# A nanobody against a DUF1462 family protein: lecture notes on interface changes

The target is a DUF1462 family protein from Bacillales.

Target sequence: MKPIELCVYGAEVTCPSCVNLPSSKETYEWLEAAIGRKYPEQPFTITYIDIHSPPENDVFKEFSARVIEEDLFYPVVTVEGTIVGEGNPRLKDVYSELEKYGYKAV

Starting nanobody, the first parent sequence, numbered sequentially along the chain: EVQLVESGGGLVQAGGSLRLSCVASGIIFDKVILAWYRQPPGNERDWVATIGRVMTDYADSVKGRFTVSRDNAKNTLYLQMNSLEPEDTATYYCWDYKNKIWGQGTLVTVSS

This is the structural model for those sequences.
């Protein structure tokens, strides 16, 4: 099967009341670890994208601009371009989307 | 050099409790993602629990019975195991997701 592409669109937040919330990068690392252990034999890619400095790629640039312009609650997690979570994405929602592509849990 | 050392394993009767420790060195402990795995005799390693800075997750088979925690001042990861069952018998390992390093393991035997 083709590797599914996940993206985590985020930025650093400097907020005193947010110390007990995961950062966008922590969300990315947590998702990478969680998906890897849930679907260990099924390839995927996960990319962290800083919405203020996106890579030179039209898809990443356009979606990063959307996150900013629409004031979406980052981190915004996508699976093949479909938003599966904003802010604090739930693993169940990410897993459900992956399973639509034929991923099977262990 | 990153090093993980597990301890606290032993023989315990079914229904009993045990707390495992994993002491880490050579890492900045407060930001790492660490996990417990276990390998039952003659079987592959199974995931047990994962802890990040603020997040935790558990395998369904241990949810409600096991608790993962960390003490950043001591660079130590803990696994509190309650209501132990014979199927919990395994060598328990800690795992560092970033450095891809296993500890040496600690044996837990649960007798019925």
């Amino acid at each position: 099967m083709k590797p599914i592409e996940l993206c985590v669109y985020g930025a650093e937040v400097t907020c005193p009341s947010c110390v007990n919330l995961p950062s966008s990068k922590e969300t990315y690392e947590w998702l990478e670890a969680a998906i890897g252990r849930k679907y260990p034999e099924q390839p995927f890619t996960i990319t962290y994208i800083d919405i203020h400095s996106p890579p030179e790629n039209d898809v990443f640039k356009e979606f990063s601009a959307r996150v900013i312009e629409e004031d979406l609650f980052y981190p915004v997690v996508t699976v093949e371009g479909t938003i599966v979570g904003e802010g604090n994405p739930r693993l169940k929602d990410v897993y459900s989307e992956l399973e639509k592509y034929g991923y099977k849990a262990v | 050099e990153v090093q993980l050392v597990e301890s606290g394993g032993g023989l315990v009767q079914a229904g009993g409790s045990l707390r495992l420790s994993c002491v880490a060195s050579g890492i900045i402990f407060d930001k790492v993602i660490l996990a417990w795995y276990r390998q039952p005799p003659g079987n592959e390693r199974d995931w047990v629990a994962t802890i990040g800075r603020v997040m935790t997750d558990y395998a369904d088979s241990v949810k409600g019975r096991f608790t993962v925690s960390r003490d950043n001042a001591k660079n130590t990861l803990y696994l509190q195991m309650n209501s132990l069952e014979p199927e919990d018998t395994a060598t328990y390992y800690c795992w560092d997701y970033k450095n891809k390093i296993w500890g040496q393991g600690t044996l837990v035997t649960v007798s019925s």

Every structure and every outcome in these notes was computed, not measured at the bench, so each verdict on binding is a prediction.

## Round 1: M55F + D57A

The first round changed two CDR2 residues of the binder together, M55F and D57A. The pair is expected to hurt binding, so the parent sequence stayed as it was. In the parent, M55 lay against the target's P22 and W30, while D57 touched W30 and formed a salt bridge with R37. The model of the variant gave no dependable binding arrangement. Alanine has no charge with which to answer R37, which probably contributed, but the round cannot separate that loss from the effect of the bulkier, stiffer phenylalanine.

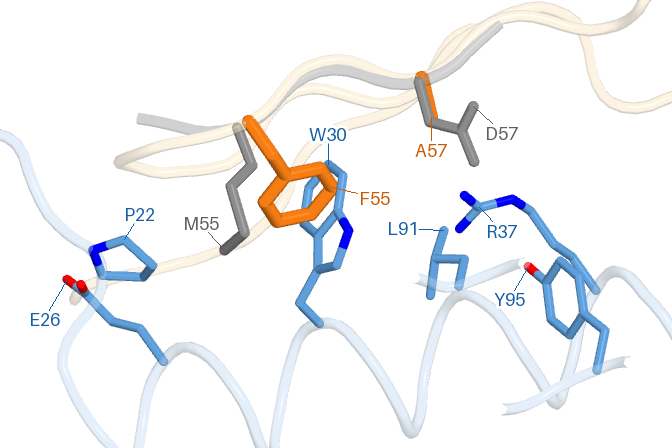
Close-up of M55F + D57A laid onto the earlier design's pose, with old side chains in gray, new ones in orange and target residues P22, E26, W30, R37, L91 and Y95 in blue. Dashes in these pictures mark polar contacts in a single prediction; a bond that most other predictions lack is treated as absent in the text.

## Round 2: G52F

This round replaced G52, in CDR2, with phenylalanine. The change is expected to hurt in this parent sequence, and it was not kept. G52 made only slight contact with the target's W30, so little was given up directly. The variant's predicted placement on the target was unreliable, leaving no new contacts to interpret. A large ring where there had been no side chain may have been hard to fit into this version of the interface.

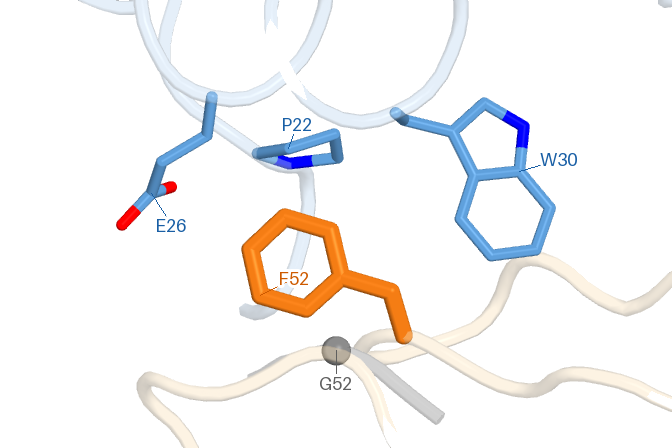
Close-up of G52F with target residues P22, E26 and W30.

## Round 3: R53I + D57E

Two CDR2 changes came together here: R53I and D57E. Together they are expected to hurt, and the parent sequence was retained. R53 had been busy: its side chain hydrogen-bonded to the backbone of the target's V19 and L21, and it packed against E26 while pairing with that residue's negative charge. Isoleucine can do none of the polar work, a likely handicap. D57E kept the acidic charge facing R37, but the combined variant had no trustworthy pose, and this round alone cannot divide the blame.

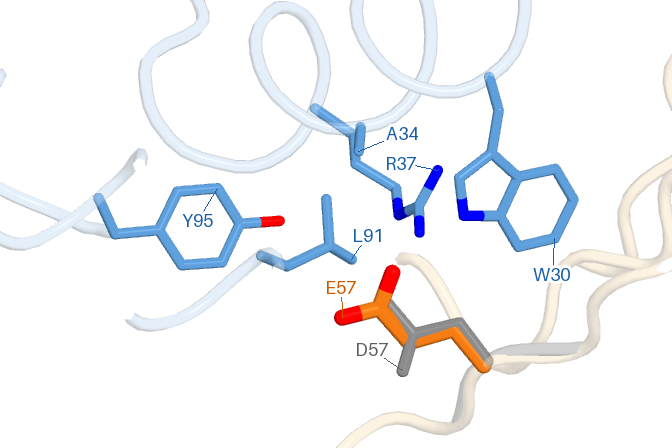
Close-up of D57E laid onto the earlier design's pose, with target residues W30, A34, R37, L91 and Y95.

## Round 4: D57E

Here D57E was made alone. It is expected to make essentially no difference, and the parent sequence kept D57. The longer acid still formed the salt bridge with the target's R37, though the packing of D57 on W30 was gone. Elsewhere, the binder's Y97 gained a hydrogen bond to R37. Keeping the negative charge plausibly explains why the swap was tolerated. The result also casts suspicion on R53I in the previous round, since D57E by itself did no predicted harm.

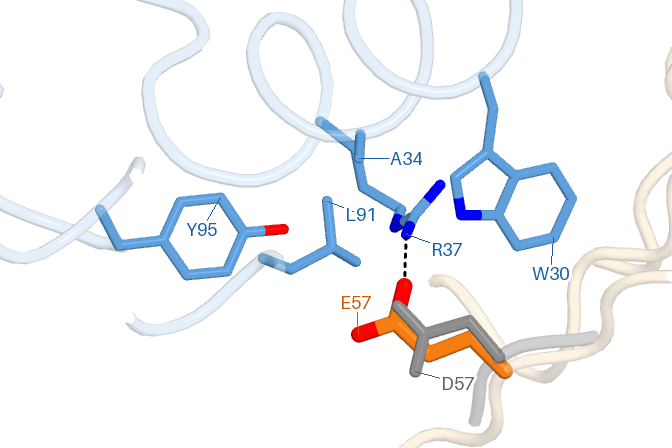
Close-up of D57E with target residues W30, A34, R37, L91 and Y95.

## Round 5: I33T + V54A

This round joined I33T in CDR1 to V54A in CDR2. The combination is expected to hurt, so neither change was carried forward. I33 had rested against the target's E29 and W30, and V54 against N20 and P22. Both replacements offer less greasy surface, which may have weakened the two patches, although no confident placement of the variant was available to confirm it. With both positions altered at once, neither can be held responsible by itself.

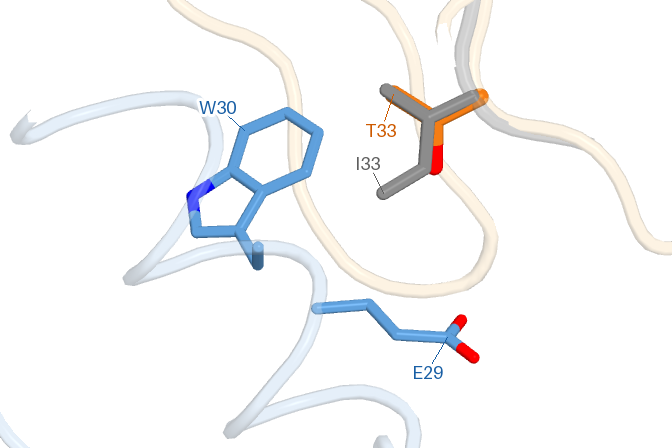
Close-up of I33T laid onto the earlier design's pose, with target residues E29 and W30.

## Round 6: Y97F

Y97F removed a single hydroxyl group from a CDR3 side chain. The change is expected to help, and it became part of the parent sequence. Y97 had packed on the target's A33; F97 kept that contact and added R37. The binder's I33 also reached A33. There was a cost, as D57 no longer formed its salt bridge with R37. A less polar ring probably suits the surface beside A33, and the prediction favored the exchange despite the lost charge pair.

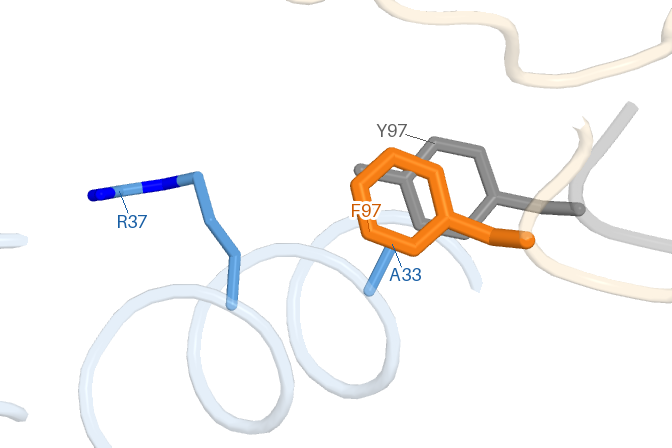
Close-up of Y97F with target residues A33 and R37.

## Round 7: D57E

D57E returned, now in a parent sequence carrying F97. This time it is expected to help, and E57 was carried forward. Before the change, D57 only packed on the target's W30. E57 kept that contact, added packing on L91 and Y95, formed a salt bridge with R37 and hydrogen-bonded to Y95. The extra length of glutamate likely let it serve several neighbors at once. The same change had been neutral beside Y97, so its predicted value depended on the surrounding interface.

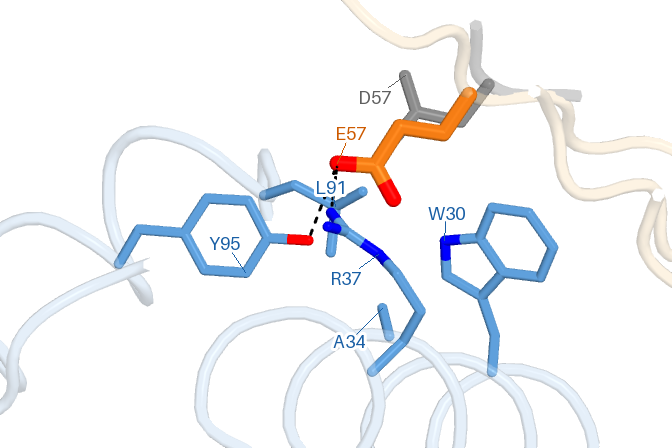
Close-up of D57E with target residues W30, A34, R37, L91 and Y95.

## Round 8: V54R

V54R put a long, positively charged side chain in CDR2. It is expected to hurt badly, and V54 stayed in the parent sequence. The valine had packed on the target's N20 and P22, a small contact with a largely nonpolar character on the binder's side. With arginine, the model no longer settled on a believable complex. The likely problem is the added bulk and charge at a place where a compact, greasy side chain had fitted.

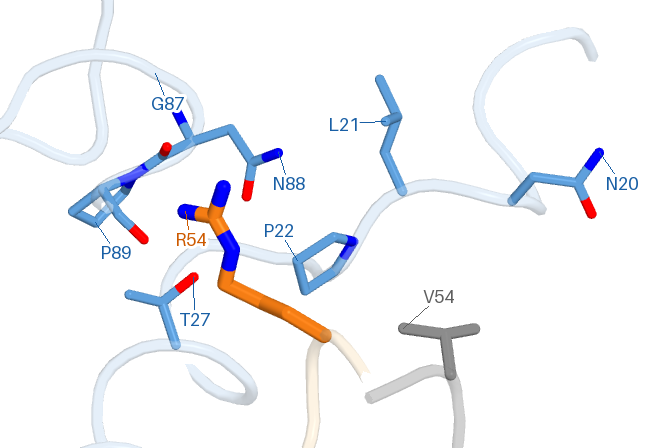
Close-up of V54R laid onto the earlier design's pose, with target residues N20, L21, P22, T27, G87, N88 and P89.

## Round 9: I51Y

At position 51 in CDR2, isoleucine became tyrosine. A large loss is expected from this change, and the parent sequence kept I51. The original residue only grazed the target's W30, so the damage cannot be explained by the loss of a major direct contact. No reliable pose emerged for the variant. Tyrosine's greater size may have disturbed the way the loop was held, but the contacts do not show this.

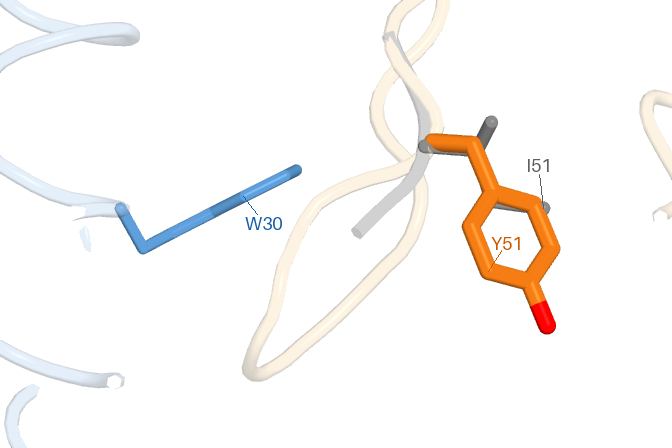
Close-up of I51Y laid onto the earlier design's pose, with target residue W30.

## Round 10: I51T

The same position was tested again with I51T. Binding is expected to be about the same, and the change was not adopted. T51 kept the faint contact with the target's W30 that I51 had made, and no other contact shifted. Threonine is smaller and more polar than isoleucine, so position 51 did not appear to need a greasy side chain. Set beside I51Y, this suggests that size mattered more here than the loss of greasiness.

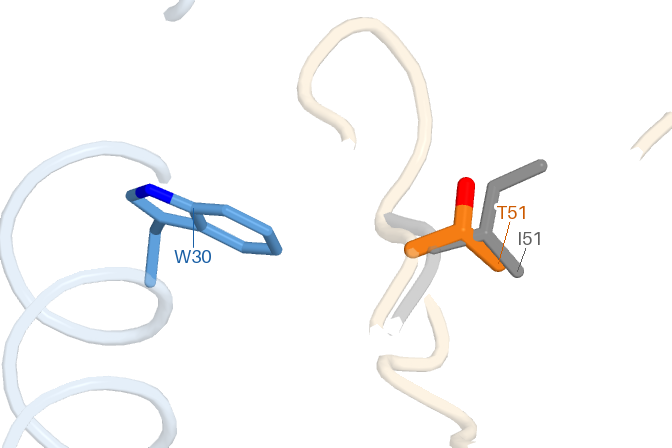
Close-up of I51T with target residue W30.

## Round 11: I33F

I33F enlarged a CDR1 side chain that faced the target. The change is expected to hurt severely, and I33 remained. In this parent sequence, I33 packed on the target's E29, W30 and A33, making it a real part of the interface. The phenylalanine variant lacked a convincing pose, so its contacts could not be read. The larger aromatic ring was probably too bulky for this spot, even though it is just as nonpolar.

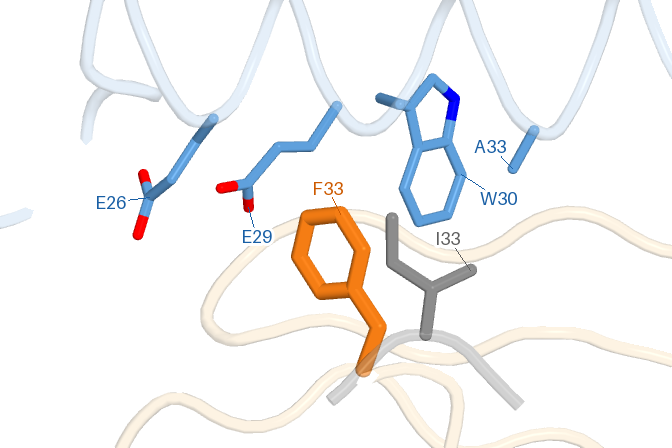
Close-up of I33F with target residues E26, E29, W30 and A33.

## Round 12: G52F

G52F was tried again, now alongside F97 and E57. It is expected to help in this setting, and F52 entered the parent sequence. Where G52 had only brushed the target's W30, F52 packed on both E26 and W30. The binder's R53 lost its hydrogen bond to the backbone of L21, evidently an acceptable price in the prediction. An aromatic face against W30 is a plausible source of the gain. Why the identical change failed earlier is not settled by the contacts; only the background differed.

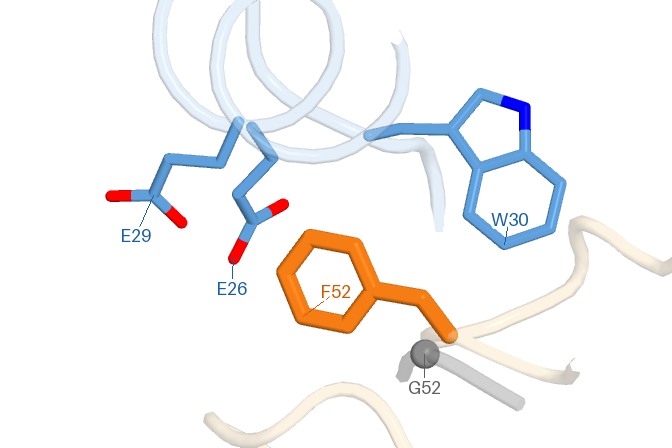
Close-up of G52F with target residues E26, E29 and W30.

## Round 13: V32T

V32T altered a CDR1 residue with no lasting contact to the target. No real change in binding is expected, and V32 was kept. T32 did not touch the target steadily either. The one recorded difference lay elsewhere: the binder's R53 lost its hydrogen bond to the backbone of V19. With position 32 away from the direct contacts, a modest swap there had little obvious way to alter the interface, and the missing bond did not shift the overall prediction.

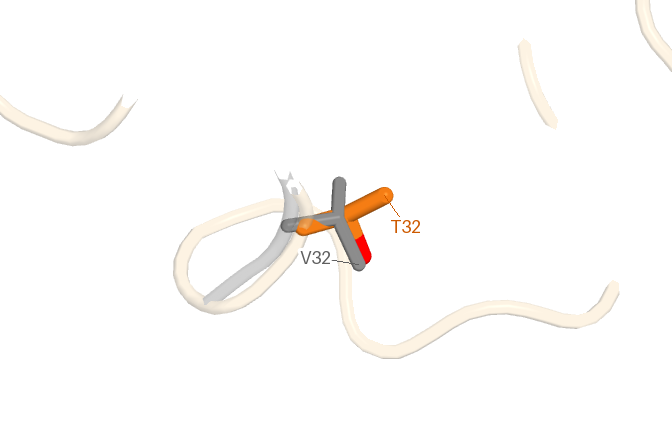
Close-up of V32T, with no target residue close enough to be drawn.

## Round 14: F52E + F97S

Two aromatic residues were replaced together, F52E in CDR2 and F97S in CDR3. The pair is expected to hurt greatly, and both phenylalanines stayed. F52 had packed on the target's E26 and W30, and F97 on A33 and R37. Glutamate brings negative charge close to the acidic E26, while serine offers little surface for packing. Either could be harmful, but the variant had no dependable pose and the round does not isolate them.

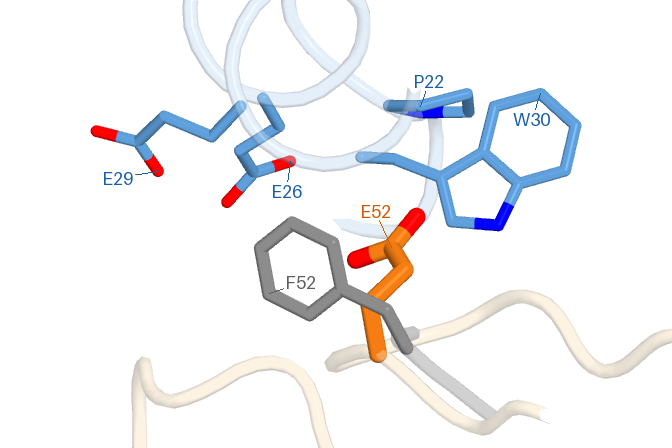
Close-up of F52E with target residues P22, E26, E29 and W30.

## Round 15: F29V + I33P

This round combined two CDR1 changes, F29V and I33P. Together they are expected to help, and both were carried forward. Position 29 had no steady target contact before or after. I33 had packed on the target's E29, W30 and A33, whereas P33 kept only A33. Meanwhile, F52 gained packing on E29, and R53 lost its hydrogen bond to the backbone of V19. Proline's rigidity may have favored a useful loop shape, but the contacts do not prove it, and the credit belongs to the pair.

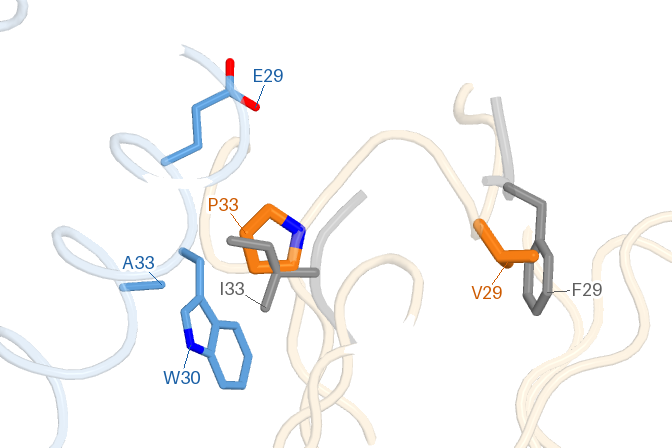
Close-up of I33P + F29V with target residues E29, W30 and A33.

## Round 16: F52W + V54F

F52W and V54F enlarged two CDR2 side chains at once. Binding is expected to suffer heavily, so the parent sequence was unchanged. F52 had packed on the target's E26, E29 and W30, while V54 now made only light contact with N20 and P22. No reliable arrangement was predicted for the double variant. Too much added bulk is a reasonable suspicion, though which residue caused the trouble remains open.

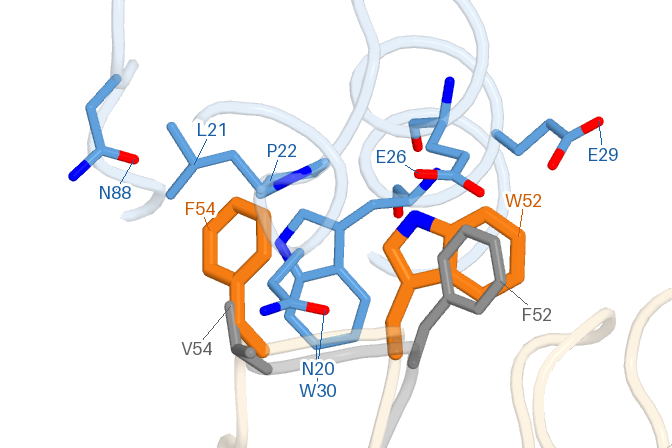
Close-up of F52W + V54F laid onto the earlier design's pose, with target residues N20, L21, P22, E26, E29, W30 and N88.

## Round 17: T50R

T50R exchanged a small CDR2 residue for a long, charged one. The change is expected to hurt very strongly, and T50 was retained. The threonine had packed directly on the target's W30. Once arginine took its place, the prediction offered no secure pose. Arginine's size and positive charge probably fit this part of the interface poorly, especially with the positively charged R37 nearby on the target.

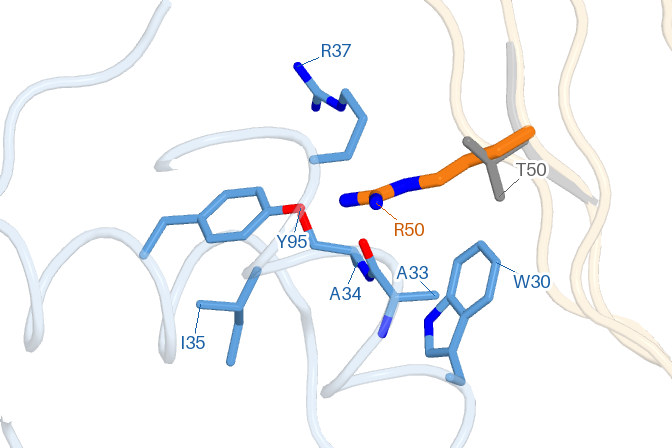
Close-up of T50R laid onto the earlier design's pose, with target residues W30, A33, A34, I35, R37 and Y95.

## Round 18: T50R + F52Y

T50R was repeated, this time with F52Y. The combination is expected to hurt badly, and neither change was kept. T50 had packed on the target's W30, and F52 on E26, E29 and W30; the variant again had no trustworthy pose. Since T50R alone had already brought a large predicted loss, its size and charge remain the likely problem. F52Y did not rescue it, but its own effect stays unknown.

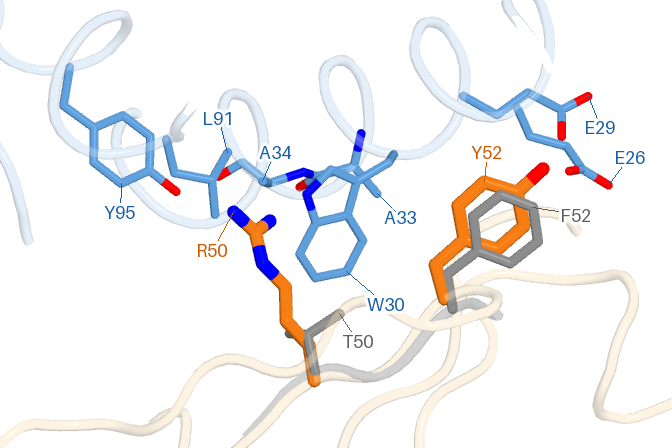
Close-up of T50R + F52Y laid onto the earlier design's pose, with target residues E26, E29, W30, A33, A34, L91 and Y95.

## The final design

The best design was the parent sequence left by F29V + I33P, which also carried Y97F, D57E and G52F. It is predicted to bind far better than the starting nanobody, with a confidently modelled interface.

Final nanobody sequence: EVQLVESGGGLVQAGGSLRLSCVASGIIVDKVPLAWYRQPPGNERDWVATIFRVMTEYADSVKGRFTVSRDNAKNTLYLQMNSLEPEDTATYYCWDFKNKIWGQGTLVTVSS

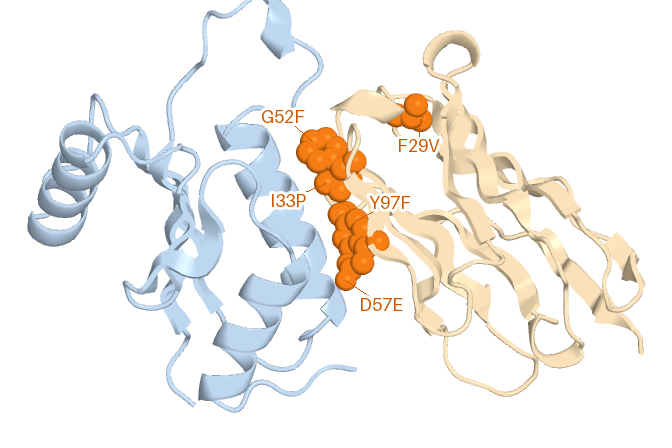
The whole final complex, with the target in pale blue, the binder in pale orange and the side chains that differ from the start as orange spheres.

## What this target wants from a binder

The predictions favor a binder that covers the target's W30 and meets the charges around it. Position 52 carried much of that work: phenylalanine packed on W30, E26 and E29, but helped only after F97 and E57 were present. Glutamate, tryptophan and tyrosine at 52 were tried only in losing pairs, so their separate effects are unproven.

Position 57 favors an acid to pair with the target's R37. Glutamate did best beside F97, where it also reached L91 and Y95. Position 53 favors arginine, which pairs with E26; its backbone hydrogen bonds were lost along the way without preventing improvement. The case against isoleucine there is strong but indirect.

At 97, phenylalanine is favored over tyrosine beside A33 and R37. At 33, phenylalanine looks too large, while proline is supported only together with F29V. Small T50, resting on W30, should stay, and arginine there is best avoided. Position 54 favors compact valine over arginine; alanine and phenylalanine were tested only in pairs. M55, against P22 and W30, is worth keeping, though its one replacement was never tested alone. W47 packed on R37 in the final model and was never varied.

Position 51 tolerated threonine but not tyrosine, a reminder that residues with little direct contact can still matter. The broader lesson is to retest a change when its surroundings alter: both G52F and D57E gained predicted value only in a later parent sequence.